# Fitting a nanobody to ribosomal protein uL29

A lone histidine, flanked along its helix by acidic side chains, marks this site on the large ribosomal subunit protein uL29 from the Terrabacteria group. All structures and binding effects here are predictions from evaluating computer-built interfaces, not measurements.

Target sequence: MPDSARSTRDFLEQLRNSTDSELEDRIAHIQESLYNLRFRLASGQIEDPKRVRKYRKAIARIKTIQRERAMQGR

Starting nanobody (VHH): QLQLVESGGGLVQAGGSMRLSCAASGTISGYAMGWHRQAPGKQRELVARIGSLRTIYDDSVKGRFTISRDNTKNTVYLQMNSLKVEDTAVYYCAARPTNSDNPYALGIYYWGQGTQVTVSS

The predicted pose of the binder on its target:
């Protein structure tokens, strides 16, 4: 099973090796984690605005791969 | 430390039904829970996941399997209907925390020991 990626390159490699359902799972998981992060930021429990942007970039990268795969369905 | 124990597996005829359970040693409310399976000679693959926002099924089981959770009992279920020989595998419960500092590090943290499901023709 895939371990945590440490870099953008490792992350992209993991995504390329994932099934469509695993990509959806990864998006859902990142979205739920982002929701929890935003709640903690809004309640003043932490300060980390760079994390929100990193989460959004990660989601965008997964969605790009999903779109590429959808265009391959001949 | 979250420990996961699967149960409910066994031998079943094709077309039959089976319900798997996953008992957790602590609260699961902060986790996305899932079922994965590994057939002989294959990689372990996602079957279903249930989080607070989304439920996802692999296409091969969609319409036949249902994942559910009971946070008050710290238990996750997989109802498997219309079973096929191809569903034969070891089924693993998995838990993944939804509170992480690094979105690249959202891999699965806790695995159960697995329960065998064998579907005979």

Numbering runs sequentially along each chain, not by an antibody scheme. Initially, the binder's CDR2 and CDR3 loops meet the target helix bearing D25, H29 and E32, while binder Y104 reaches the target's N-terminal region. Each step mutates the parent, the best design so far, and is compared with it.

## Step 1: A105D and L106F

Q: Should I expect A105D with L106F to boost binding?

A: Yes, a boost is predicted, and this variant becomes the parent. In CDR3, L106 rests against target H29 and I30, whereas F106 lies on target R26, whose flat charged group can suit an aromatic ring. Position 105 only grazes the target before and after. Binder R54 also gains a salt bridge to target E24. This step cannot credit either mutation alone.

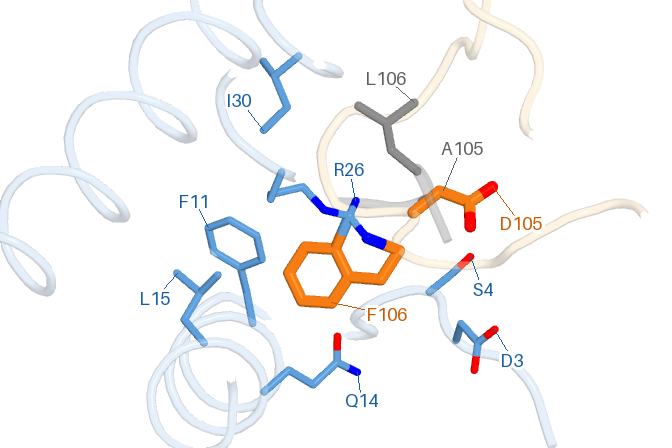
L106F and A105D near target S4, R26 and I30, with old side chains gray, new ones orange and target residues blue. Throughout, dashed lines are the polar contacts of just the one model drawn; a bond that most other predictions lack is treated as absent in the text.

## Step 2: D101F

Q: If we swap in D101F, does the binder hold the target any differently?

A: Not really; the predicted hold is similar, so the parent stays. This CDR3 position trades its salt bridge with target R51 for a backbone hydrogen bond and extra packing against target L37 and R40. The gains may offset the lost charge pair.

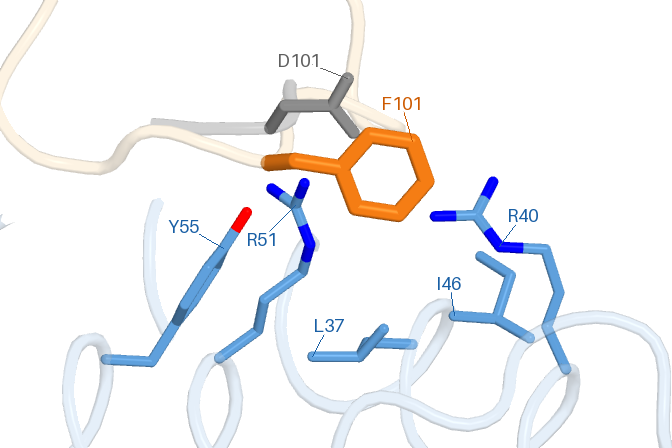
D101F beside target L37, R40 and R51.

## Step 3: R54G and R96Q

Q: Do R54G and R96Q leave binding intact?

A: No, predicted binding is severely impaired. In the parent, R54 in CDR2 forms a salt bridge with target E24, and R96 in CDR3 forms one with target D25. The variant cannot be placed reliably. Removing two positive charges facing an acidic helix is a plausible cause, though their shares are unknown.

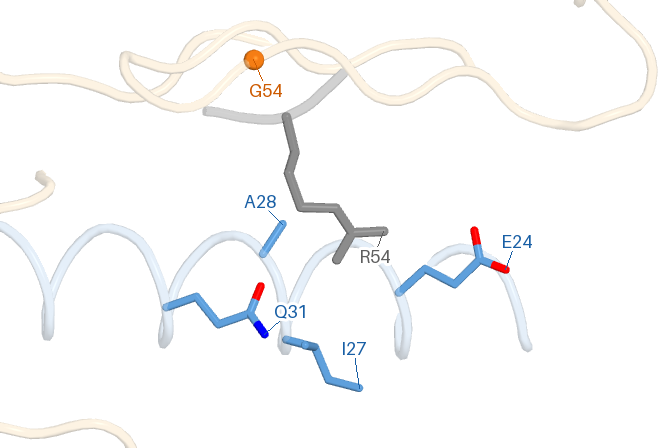
R54G beside target E24, A28 and Q31.

## Step 4: G51S and R96T

Q: Should I expect G51S with R96T to strengthen binding?

A: No, expect a steep decline. The parent's G51, in CDR2, only brushes target E32, while R96 pairs with target D25 and leans on H29. Threonine lacks arginine's reach and charge, but with two mutations and no dependable structure, that explanation is tentative.

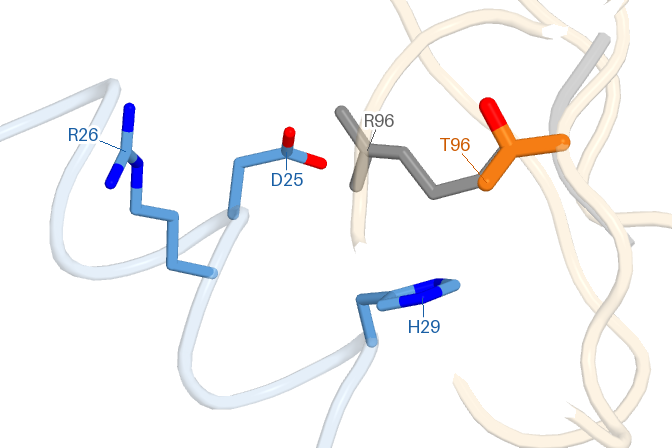
R96T beside target D25, R26 and H29.

## Step 5: I56K and P103W

Q: With I56K and P103W swapped in, does the binder's hold change?

A: Yes, it is predicted to lose much of its hold. I56 in CDR2 sits against target E24 and A28, and P103 in CDR3 nestles among target I30, K54, Y55 and A58. No convincing arrangement emerges for the variant. Lysine may pack poorly, tryptophan may overfill proline's niche, or both.

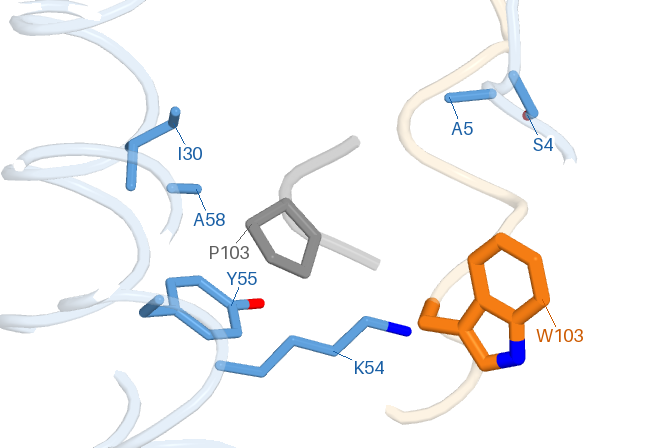
P103W, laid onto the parent's pose, among target I30, K54, Y55 and A58.

## Step 6: L53Q

Q: Does L53Q leave binding intact?

A: No, it impairs predicted binding. This CDR2 leucine contacts target E32 and Y35, while glutamine keeps only E32. A polar amide probably makes a poorer neighbor for the tyrosine ring.

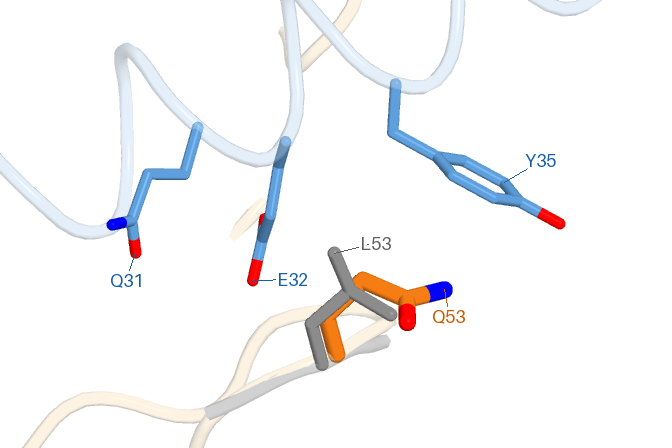
L53Q beside target Q31, E32 and Y35.

## Step 7: D101Q and F106Y

Q: Should I expect a boost from D101Q with F106Y?

A: No, expect little change. Q101 replaces the salt bridge to target R51 with a hydrogen bond. Y106 stays against target R26 and adds hydrogen bonds to D25 and the backbones of D3 and E22, but binder Y104 loses its backbone bond to target A5. Gains and losses may cancel, and the parent stays.

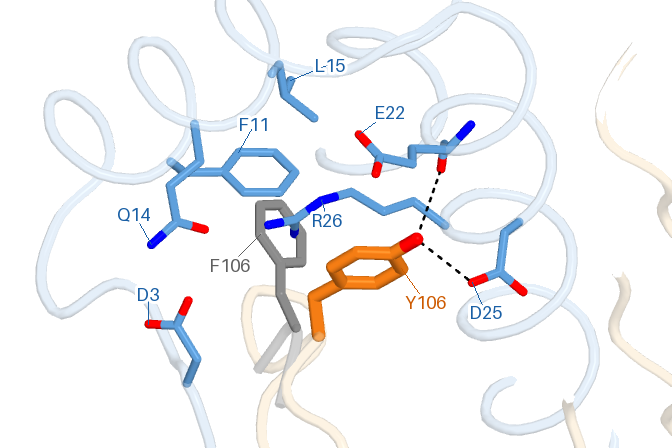
F106Y among target D3, E22, D25 and R26.

## Step 8: R96N

Q: If we swap in R96N, does the binder hold on any differently?

A: Yes, its modelled hold weakens. Asparagine still touches target H29 and even hydrogen-bonds to it, but the salt bridge to target D25 disappears. This suggests that a neutral polar contact cannot replace the charge pair.

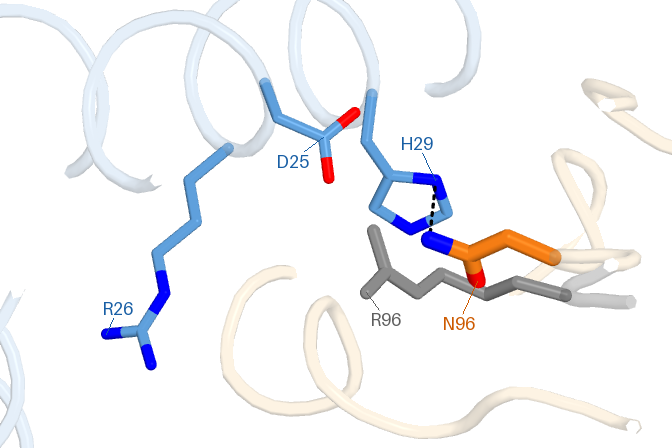
R96N beside target D25, R26 and H29.

## Step 9: S100D and D105S

Q: Do S100D and D105S leave binding intact?

A: Yes, predicted binding is essentially untouched, and neither is kept. CDR3 position 100 retains its hydrogen bond to target Y55, made through the backbone. S105 gains a backbone hydrogen bond to target R26, perhaps balancing binder Y104's lost contacts with target A5.

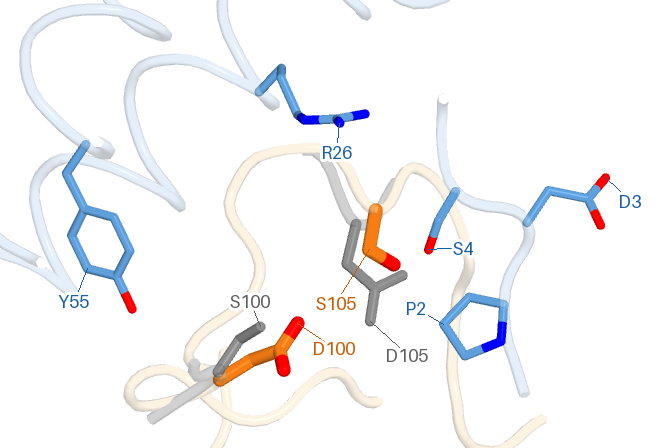
S100D and D105S with target S4, R26 and Y55.

## Step 10: R96H and P97R

Q: Should I expect R96H with P97R to improve binding?

A: No, expect a large decline. H96 touches target H29 but makes no salt bridge to D25. R97 loses proline's backbone hydrogen bond to target H29 and finds no lasting partner. The binder shifts, and its T98 loses hydrogen bonds to target N36. An arginine one position along apparently cannot stand in for R96.

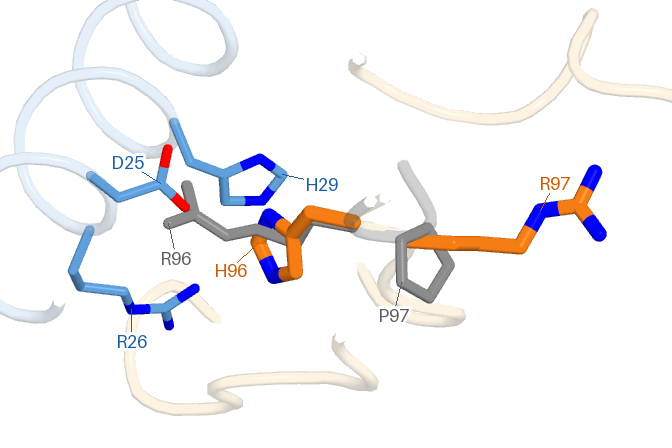
R96H and P97R near target D25 and H29, with the old binder laid onto the new pose.

## Step 11: T98R

Q: With T98R swapped in, does the binder grip differently?

A: Yes, it is predicted to hold on better, and it becomes the parent. This CDR3 threonine hydrogen-bonds to target S33 and N36 and rests against E32. Arginine gives up those bonds for a salt bridge with target E32, which binder R49 relinquishes. Binder R96 also gains a hydrogen bond to target H29. Extra positive charge plausibly suits this acidic stretch.

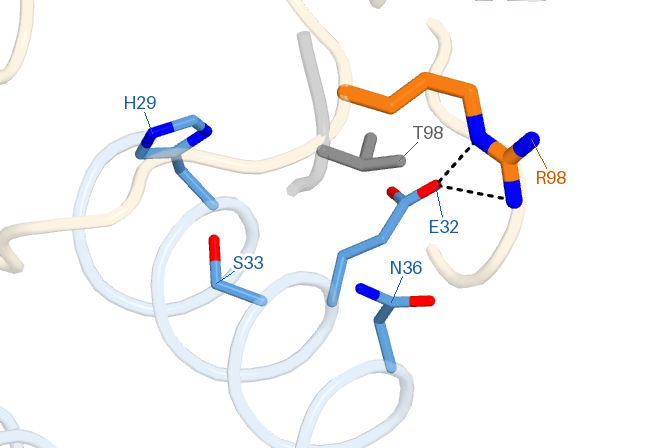
T98R beside target H29, E32, S33 and N36.

## Step 12: R96T

Q: Does R96T alone leave binding intact?

A: No, computed binding suffers. Arginine's salt bridge to target D25 and hydrogen bond to H29 give way to a glancing touch on H29. Even with R98 nearby, the binder seems to need a long, positive side chain here.

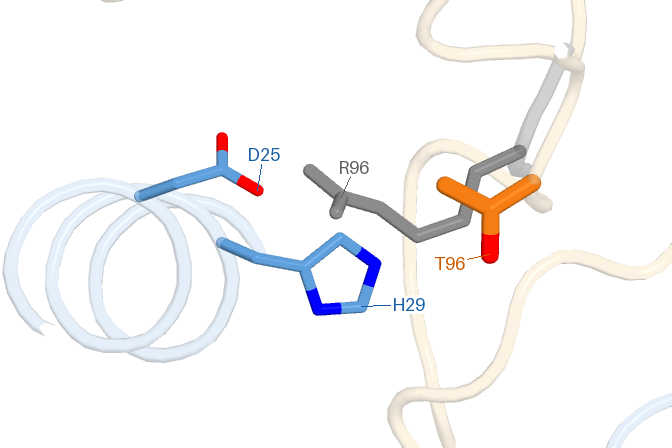
R96T beside target D25 and H29.

## Step 13: R54Q and I56R

Q: Should I expect R54Q with I56R to boost binding?

A: No, expect a sharp drop. The parent's R54 pairs with target E24 and hydrogen-bonds to Q31, while I56 covers target E24, D25 and A28. The variant's placement is too uncertain to read contacts from. Relocating the charge may sacrifice both the bridge and the packing.

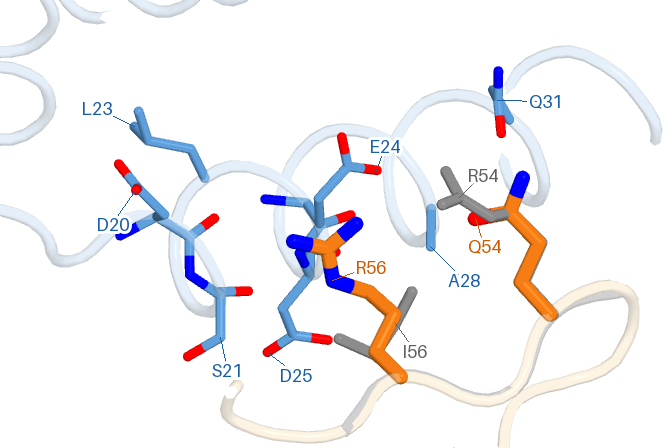
I56R and R54Q, laid onto the parent's pose, near target E24, D25, A28 and Q31.

## Step 14: F106L

Q: If we swap in F106L, does the hold change?

A: Yes, the predicted hold is far weaker. Phenylalanine lies against target D25 and R26, whereas leucine turns toward target H29, I30 and Y55. Binder S100 loses a hydrogen bond to target H29, so leucine may disturb how CDR3 settles.

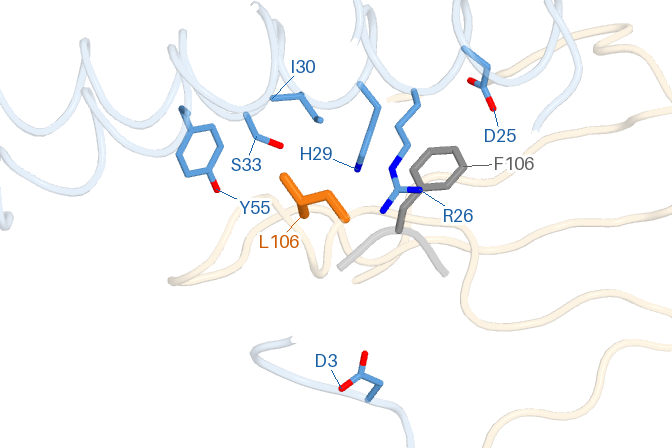
F106L among target D25, R26, H29, I30 and Y55.

## Step 15: G51S and F106D

Q: Do G51S and F106D leave binding intact?

A: Yes, and they improve predicted binding, so both join the parent. Binder S51 only skims target A28 and E32. D106 leaves target D25 and R26 to hydrogen-bond with the backbone of target D3, despite their like charges. Binder R96 adds a bond to target D25's backbone. Securing the target's N-terminal tail may outweigh the repulsion, but neither mutation is tested alone.

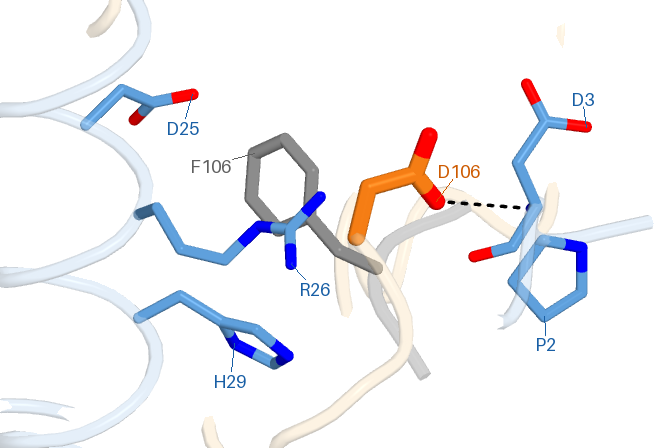
F106D near target P2, D3, D25 and R26.

## Step 16: I56W

Q: Should I expect I56W to tighten binding?

A: No, expect a major decline. Isoleucine fits against target S21, E24 and D25, while tryptophan keeps only E24, adding a hydrogen bond there. Binder L46, in the framework, loses contact with target E22. The bulky ring probably unseats this edge of the interface.

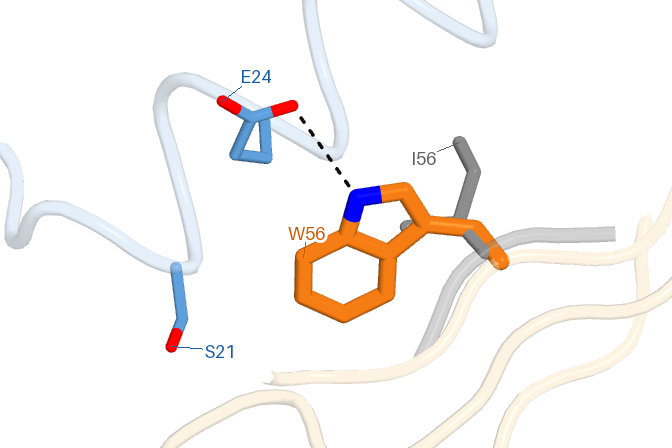
I56W near target S21 and E24, with the old binder laid onto the new pose.

## Step 17: S51R and D58L

Q: If we swap in S51R and D58L, does the binder hold on differently?

A: Yes, it is predicted to lose some hold. The new arginine forms salt bridges with target D25 and E32, but L58 in CDR2 forfeits aspartate's hydrogen bond to target S21, and binder S52 loses its bonds to target E32. These losses may outweigh the bridges; either mutation could be responsible.

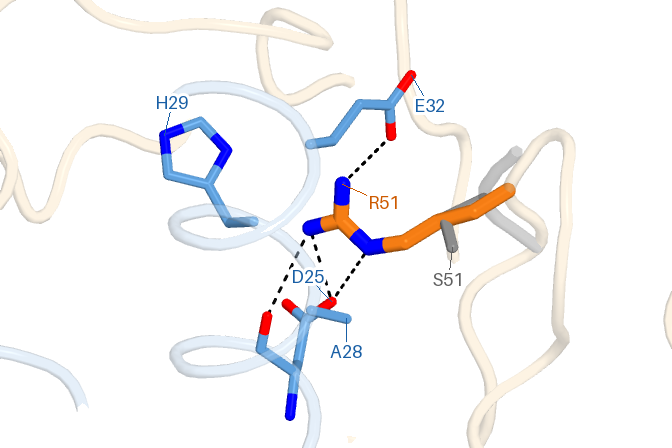
S51R beside target D25, A28, H29 and E32.

## Step 18: R98S

Q: Does R98S leave binding intact?

A: Yes, computed binding is about the same, and the parent keeps R98. In this parent, arginine only grazes target E32, S33 and N36, as does serine. Its salt bridge disappears in step 15, which may explain why a once helpful residue is now replaceable.

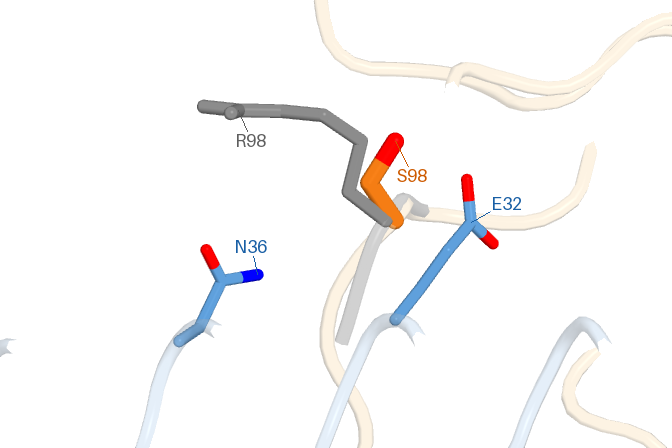
R98S beside target E32 and N36.

## Step 19: S100T

Q: Should I expect S100T to boost binding?

A: No, expect no real change, so the parent stays. Threonine adds contact with target H29 and preserves the backbone hydrogen bonds to target S33 and Y55. The main chain appears to do the work here.

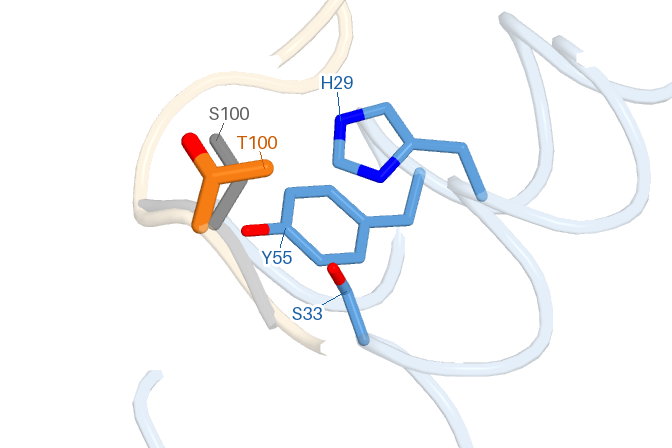
S100T beside target H29, S33 and Y55.

## What this target wants

The best design comes from step 15 and carries G51S, T98R, A105D and L106D relative to the start. It is predicted to bind far better than the starting nanobody, with a confidently modelled interface.

Final sequence: QLQLVESGGGLVQAGGSMRLSCAASGTISGYAMGWHRQAPGKQRELVARISSLRTIYDDSVKGRFTISRDNTKNTVYLQMNSLKVEDTAVYYCAARPRNSDNPYDDGIYYWGQGTQVTVSS

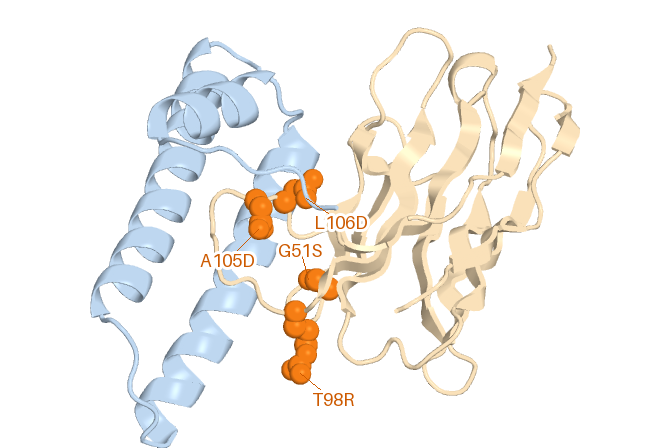
The final complex, with the target pale blue, the binder pale orange and side chains that differ from the start as orange spheres.

The predictions most consistently favor arginine at binder position 96, facing target D25 and H29. In CDR2 they favor moderately sized hydrophobic residues, L53 and I56, against the same helix. Binder R54 at target E24, D58 at target S21 and P103 in its niche also look worth keeping, though each is changed only in a pair. Binder Y104, never mutated, provides broad contact with the target's N-terminal region.

At binder position 106, the favored designs carry an aromatic ring on target R26 or, alongside S51, an aspartate bonded to target D3's backbone. Positions 100 and 101 tolerate the changes tried, as does 98 in the final design.

The predictions argue against replacing R96, and against glutamine at 53, tryptophan at 56 or leucine at 106. They also discourage adding positive charge at the expense of existing packing and hydrogen bonds, even against so acidic a helix.